# Fitting a nanobody to a charged patch on a bacterial hydrolase

A surface crowded with both positive and negative charges poses an awkward chemical problem. Water already satisfies those groups, so a binder must replace the hydrogen bonds it displaces while finding nonpolar surface to bury. The site here, on a hydrolase from Betaproteobacteria, mixes such charges with aromatic residues across helices and loops. The binder is a 126-residue nanobody. Nothing below comes from measurement: the structures and the outcomes are all computed.

Target sequence: MYLISKPLAALFDMDGLMLDTESIGIECWTSAATTLGVDMPRAVLIGMIGMHSSKTDVYLLEHLGSHAPIAELRAACHALYMERTQEPIAHRPGLSDILDWLEAQHIPKAVCTSTRRSIAEHHLRAAGLWSRFEFAICGDEVTHPKPAPEIYQKAAAAFNLPPASCIVLEDSDFGVQAAHQAGCKVIMIPDLRPPSAHSVALKIPILGSLTEARNLLTQAA

Starting nanobody: DVQLVESGGGLVQAGGSLRVSCAASGRTFSILAMGWFRQAPGKEREFVAAIRWNIGITYYADSVKGRFTISRDSAKNTVYLQMNSLKPEDTAVYYCAAQTIPRRGDISDPSRYDYWGQGTQVTVSS

Predicted starting complex, target first:
């Protein structure tokens, strides 16, 4: 059994964990495909979740055919995403529960995201979350992105804490791997994509919501 | 406790450059971030720049971005502010600050900082 003790700091992923950005992404790809007359099955869109951008072209060509207008699809999707995300992005369920509890326990919190600082800061401010965290470490501030452990190692160092005293909240297999390799404790709350066999094999808590994560941490306190 | 001593202030012509420094002593192992704030006569103290101590990530007020650079020398427990392309509106007392306790909110909020230096005067003449 994965033993969870009271953490000295909590490290939050942003996309798909705190903010419902994956649903917006699927919405934008669907709209772009419709506009360009491309048949885009939902299963193909789900399969892209968590995929590094360098691999999405190959993936889409494999599933849509070699003549698919990938460049036009990407450009249309990007434009729709930027327009849509000018509005505040919805919180994932249970976010307030766990943030409120951590604050009541005086456990400091930080954001660790693969998203670039300019975009991440905007989304967090618009969603009313920026002021709730000590700092953010963003995708353009690491050399080796998730699943490499660097982002979580940096966050623990910024707190002047050992990684083992930090708890990571993640939705993705890549993020779970990053946290595990950093030596952090980790709770996985999957979004649209189920956990991989590798993540299950780690025997970490895999929970249905951030409310359940709060409940687990309450029992450890 | 942490003690902070600023130095390097002075008089400089508009368009010129100046470097101020802040040496930290005492319980410096507890420092999480260091920052620079400034206060002109009749104005509130305003954020200038900050650096997260252990990882080197830097932050700047919009008014100084591109002109000012914060850096650190960990061996000397010293933070620097290199100020280039100085303008008369940069005239202020510059204060060094250190955060030793984790706090929520923006790094630009002076209430996050537990220790403050005495300040060093920077005067930019036209």
């Amino acid at each position: 059994m994965y033993l969870i003790s009271k953490p000295l700091a909590a490290l939050f992923d942003m996309d798909g964990l705190m903010l419902d950005t994956e649903s917006i992404g699927i919405e934008c790809w669907t709209s772009a495909a419709t506009t360009l007359g491309v048949d885009m099955p939902r299963a193909v869109l789900i399969g892209m979740i968590g995929m590094h951008s360098s691999k999405t072209d190959v993936y889409l060509l494999e599933h849509l055919g070699s003549h698919a207008p990938i460049a036009e699809l990407r450009a249309a999707c990007h434009a729709l995403y930027m327009e849509r995300t000018q509005e505040p992005i919805a919180h994932r369920p249970g976010l307030s529960d766990i943030l409120d509890w951590l604050e009541a326990q005086h456990i400091p919190k930080a954001v660790c995201t693969s998203t670039r600082r300019s975009i991440a800061e905007h989304h967090l401010r618009a969603a009313g979350l920026w002021s709730r965290f000590e700092f953010a470490i963003c995708g353009d501030e690491v050399t080796h992105p998730k699943p490499a452990p660097e982002i979580y190692q940096k966050a623990a160092a910024a707190f002047n804490l050992p990684p083992a005293s930090c708890i990571v909240l993640e939705d993705s297999d890549f993020g779970v791997q990053a946290a595990h390799q950093a030596g952090c404790k980790v709770i996985m709350i999957p979004d649209l994509r189920p956990p991989s066999a590798h993540s299950v094999a780690l025997k970490i808590p895999i929970l249905g919501s951030l409310t359940e994560a709060r409940n687990l941490l309450t029992q450890a306190a | 406790d942490v003690q902070l001593v600023e130095s390097g202030g002075g008089l400089v012509q508009a368009g010129g450059s100046l470097r101020v420094s802040c040496a930290a002593s005492g319980r410096t192992f507890s420092i999480l971030a260091m920052g620079w704030f400034r206060q002109a006569p009749g104005k509130e103290r305003e954020f200038v720049a900050a650096i997260r101590w252990n990882i080197g990530i830097t932050y700047y007020a919009d008014s100084v971005k591109g002109r000012f650079t914060i850096s650190r020398d960990s061996a000397k427990n010293t933070v620097y502010l290199q100020m280039n392309s100085l303008k008369p509106e940069d005239t202020a007392v510059y204060y060094c600050a250190a955060q030793t306790i984790p706090r929520r909110g923006d790094i630009s909020d002076p209430s996050r900082y537990d220790y403050w230096g005495q300040g060093t005067q920077v005067t930019v003449s036209s």

Numbering runs sequentially along each chain, without an antibody scheme. Each trial alters the parent, meaning the best design so far, and every change is to the nanobody.

## CDR2 and its neighbouring loops

Trial 1 is I57→N, and versus the parent it is predicted to bind far worse. In the parent, this CDR2 isoleucine packs against the target's E141. Asparagine is similar in size but polar, so it may give up a nonpolar contact that matters in this setting. The variant has no reliable pose in which to check that, and the parent stays.

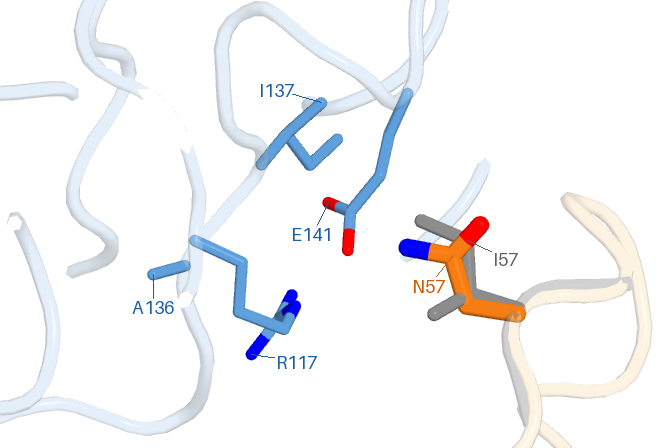
I57→N is overlaid on the parent's pose near target I137 and E141, with the old side chain gray, the new one orange and target residues blue. In every panel, a dashed line is a polar contact in that particular model; only those that persist from model to model count as bonds in the text.

Here is what R52→Q/R103→Y does in trial 2: it lowers predicted affinity. R52 in CDR2 lies against target F135, while R103 in CDR3 hydrogen-bonds through its backbone to target E134. The pair removes two positive charges near that glutamate, which could be the cost. With the variant's placement uncertain, neither change can be singled out, and both are dropped.

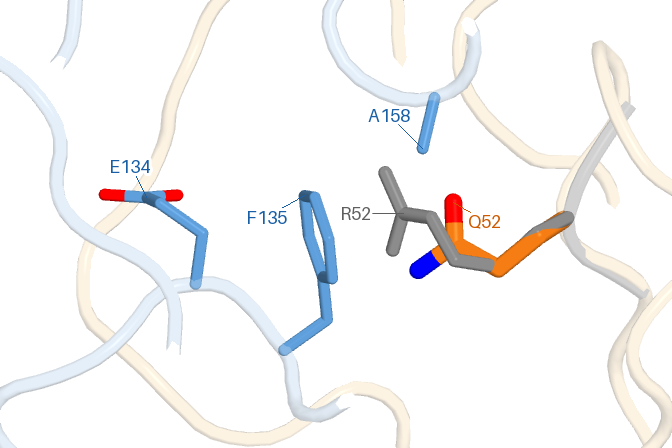
R52→Q is overlaid on the parent's pose beside target E134, F135 and A158.

With F29→S/R52→F in trial 3, the binder outperforms the parent in the prediction. In CDR1, serine keeps the backbone hydrogen bond that F29 makes to target N160. F52 packs on target F135 as the arginine did, but offers a neutral ring with no charge to desolvate. That is a plausible source of the gain, although the trial cannot separate the two changes. Both carry forward into the new parent.

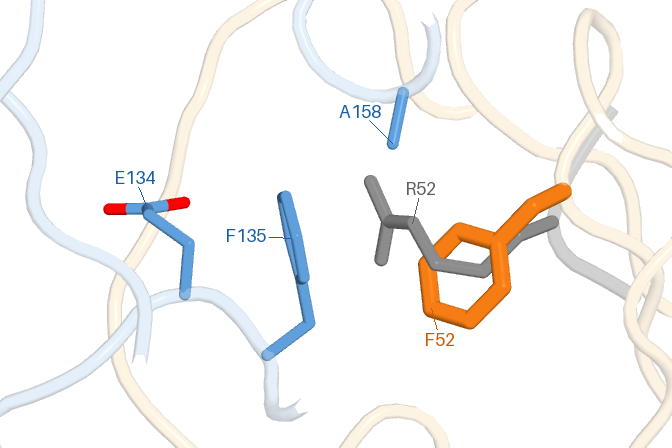
R52→F is shown with target E134, F135 and A158.

What F52→W/N54→G produces in trial 4 is much weaker predicted binding. The parent's N54 rests on target A157 and hydrogen-bonds to its backbone. Glycine has no side chain to do either and loosens the loop, while tryptophan needs more room beside F135 than phenylalanine does. Either could be responsible, and no dependable pose emerges to tell them apart. The parent is kept.

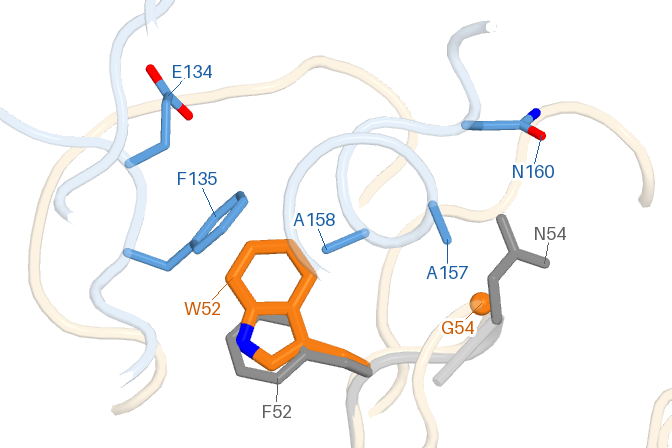
F52→W/N54→G is overlaid on the parent's pose among target E134, F135, A157, A158 and N160.

## Around the target's S131 to F135 segment

Trial 5 makes G105→N, which is expected to bind far worse than the parent and is discarded. This CDR3 glycine makes backbone-to-backbone hydrogen bonds with target S131 and F133. Such a close approach may leave no room for a side chain, or may need backbone angles that come most easily to glycine. Both remain inferences, since the variant cannot be placed with confidence.

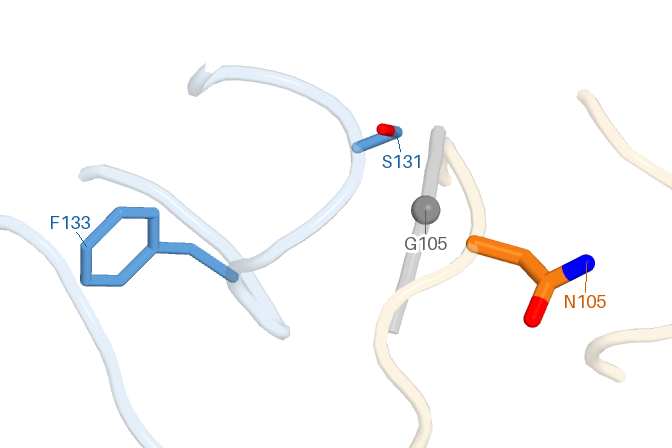
G105→N is overlaid on the parent's pose next to target S131 and F133.

In trial 6, I55→V/R112→E sharply lowers predicted affinity. I55 in CDR2 packs against K154, A157 and A158 on a target helix, and valine has one carbon fewer to cover that surface. R112 in CDR3 hydrogen-bonds to the backbone of target E134. Glutamate cannot donate that bond and would bring negative charge toward an acidic residue. The charge reversal looks the harsher change, but the pose is unreliable and neither is tested alone. Neither is kept.

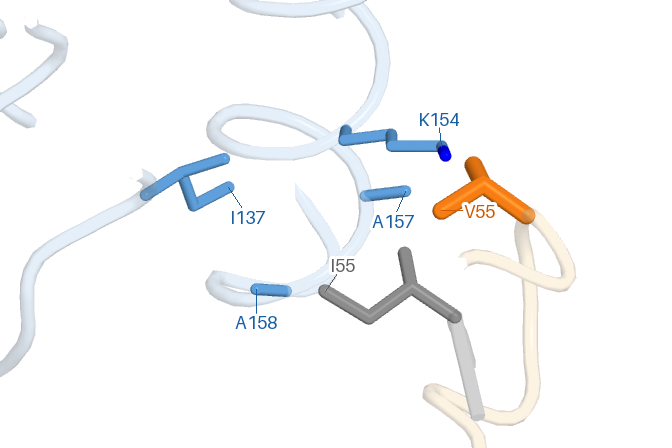
I55→V is shown with target I137, K154, A157 and A158.

Given L32→W/R103→K in trial 7, the binder falls far short of the parent in the prediction. L32 in CDR1 packs on target F159, where a bulky indole might crowd the contact. Lysine keeps the charge of R103 and could in principle keep its backbone bond to target E134. That casts suspicion on the tryptophan, though without a trustworthy pose or separate changes the cause stays open. The parent stands.

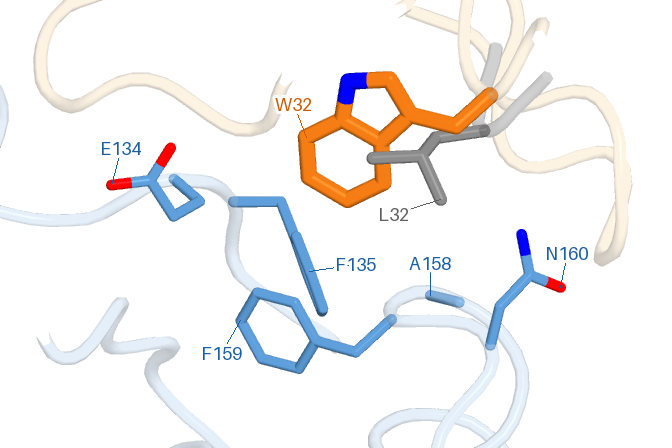
L32→W is shown with target E134, F135, A158, F159 and N160.

Trial 8, F52→Y, yields much weaker modelled binding. The tyrosine still packs on target F135 and even adds a hydrogen bond to the backbone of E134, so the contacts alone do not explain the loss. Perhaps the hydroxyl costs more to desolvate or accommodate than its bond repays. An extra hydrogen bond is no guarantee of a better design, and F52 stays.

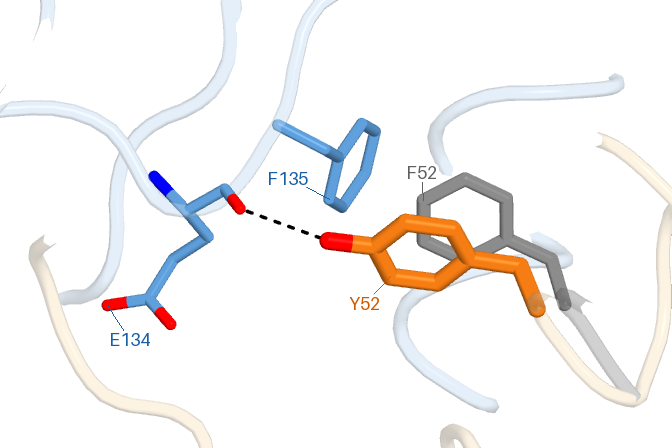
F52→Y is shown beside target E134 and F135.

## The F159 and N160 side of the site

Against the parent, P102→V in trial 9 is predicted to bind far worse. This CDR3 proline packs against target P108 and F159, just ahead of the residues that hydrogen-bond along the target's backbone. Valine is comparably small and nonpolar, so hydrophobicity alone seems insufficient; the ring's shape or its restraint on the loop may be what counts. The variant finds no convincing pose and is set aside.

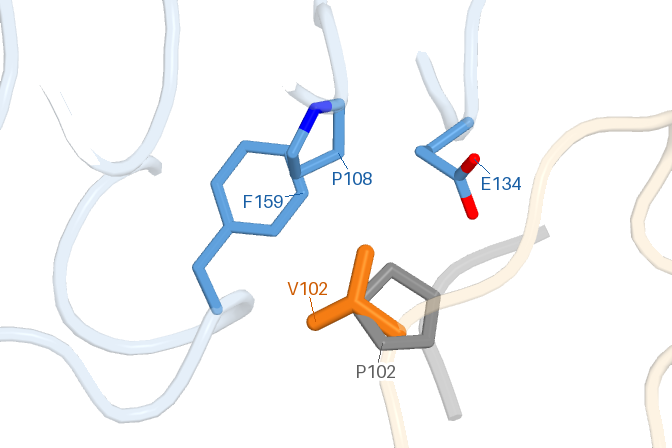
P102→V is shown with target P108, E134 and F159.

In trial 10, S29→R leaves predicted affinity about where it was. The hydrogen bond to target N160 survives, as one might expect of a bond made by the binder's backbone. Elsewhere, the binder's P102 loses its packing on target F159, with no clear net cost. Position 29 appears to accept quite different side chains, but arginine brings no gain and the parent retains serine.

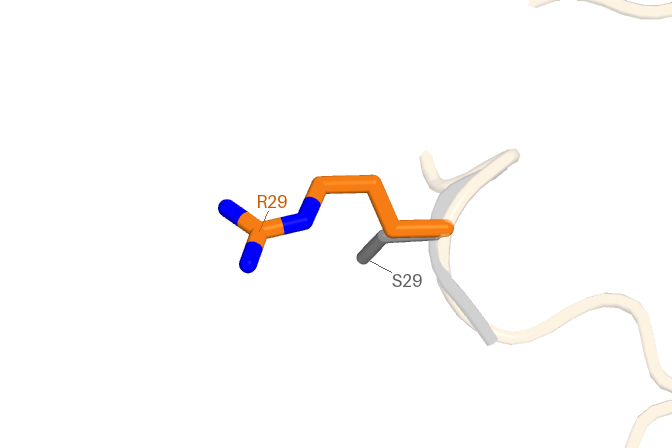
S29→R is shown with no target residue near enough to be drawn.

## Charged contacts and nearby packing

Carrying L32→P/D106→G in trial 11, the binder is predicted to underperform the parent by a wide margin. D106 in CDR3 forms a salt bridge with target R125 and a hydrogen bond with W130, and glycine removes its carboxylate altogether. Proline could distort CDR1 where L32 meets target F159. The pose is too uncertain to divide the blame, and both changes are dropped.

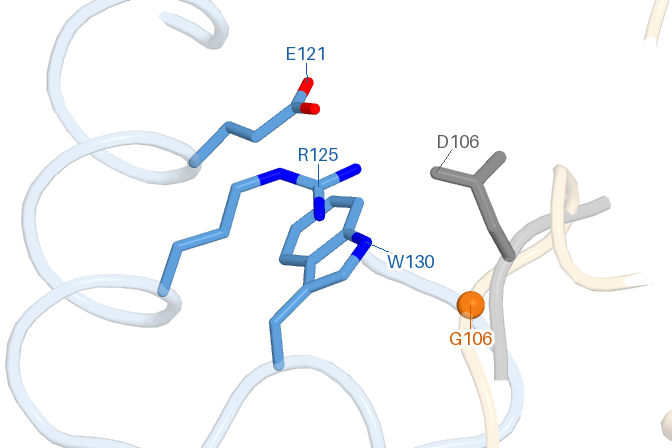
D106→G is shown with target E121, R125 and W130.

What P102→R produces in trial 12 is much weaker predicted binding, with no settled pose. A long, charged side chain replaces the compact ring lying against target P108 and F159. Since valine also fares badly here, the simplest reading is that the position depends on proline itself. P102 remains.

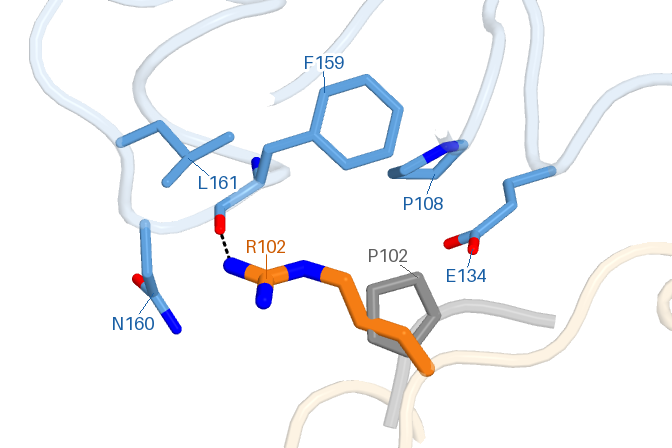
P102→R is shown among target P108, E134, F159, N160 and L161.

Trial 13 is R104→K, which by computation binds far worse than the parent. In CDR3, lysine preserves the salt bridge to target E103, the packing on R132 and the backbone bond to E134. It loses arginine's packing on E103 and F133, and escaping the like charge of target K109 does not compensate. The broad, flat guanidinium group probably fills this spot in a way that an amine cannot. Arginine is retained.

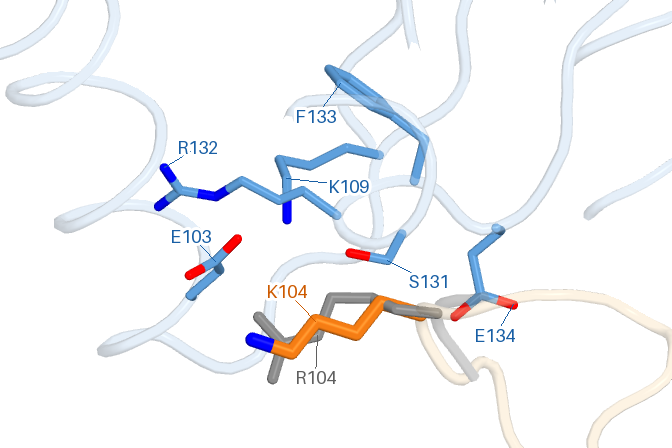
R104→K is shown with target E103, K109, S131, R132, F133 and E134.

## The edge near E141

Here is what I57→N does in trial 14: it raises predicted affinity. Where isoleucine packs on target E141, asparagine only grazes I137, E141 and K154. A polar amide may sit more comfortably near these charges, but no new bond accounts for the gain. The same change fares far worse in trial 1, before S29 and F52 are present, so its effect seems to depend on the background. This time it is kept.

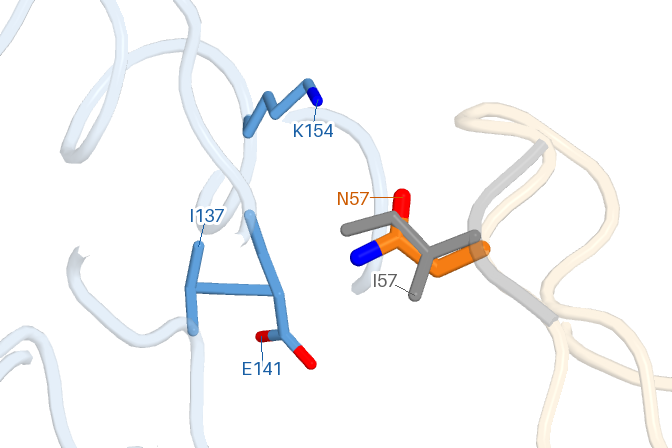
I57→N is shown with target I137, E141 and K154.

## What the target wants

The best design combines F29→S/R52→F/I57→N. It is predicted to bind far better than the starting nanobody, with a confidently modelled interface.

Final nanobody: DVQLVESGGGLVQAGGSLRVSCAASGRTSSILAMGWFRQAPGKEREFVAAIFWNIGNTYYADSVKGRFTISRDSAKNTVYLQMNSLKPEDTAVYYCAAQTIPRRGDISDPSRYDYWGQGTQVTVSS

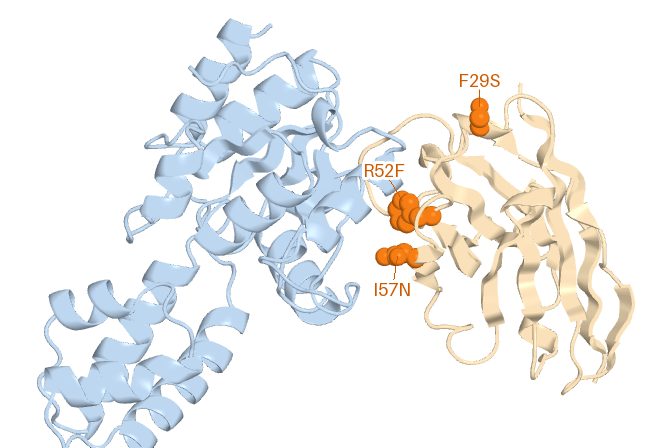
The final complex is shown with the target pale blue, the binder pale orange and the side chains that differ from the start as orange spheres.

The predictions favor a CDR3 that preserves its fit along the target's S131 to E134 segment. That means proline at binder position 102, arginine at 104 and glycine at 105, each supported by single changes. They also favor keeping D106 against target R125 and W130, and R103 and R112 against E134, although these are only changed in pairs.

In CDR2, the preferred residue against target F135 is phenylalanine at 52, with N54 and I55 covering the helix around A157. In the final model, binder N54 also hydrogen-bonds to target N160, and the untested Y59 bonds to and packs on target R117. In CDR1, L32 supplies nonpolar packing on target F159, while position 29 bonds through its backbone and takes serine or arginine about equally well. Asparagine at 57 is favored only in the design that already has S29 and F52.

The predictions argue against a hydroxyl on the ring at 52, a side chain at 105 and replacing P102. They also warn against trusting a swap because it looks conservative: even lysine for R104, with charge and salt bridge intact, carries a large computed cost.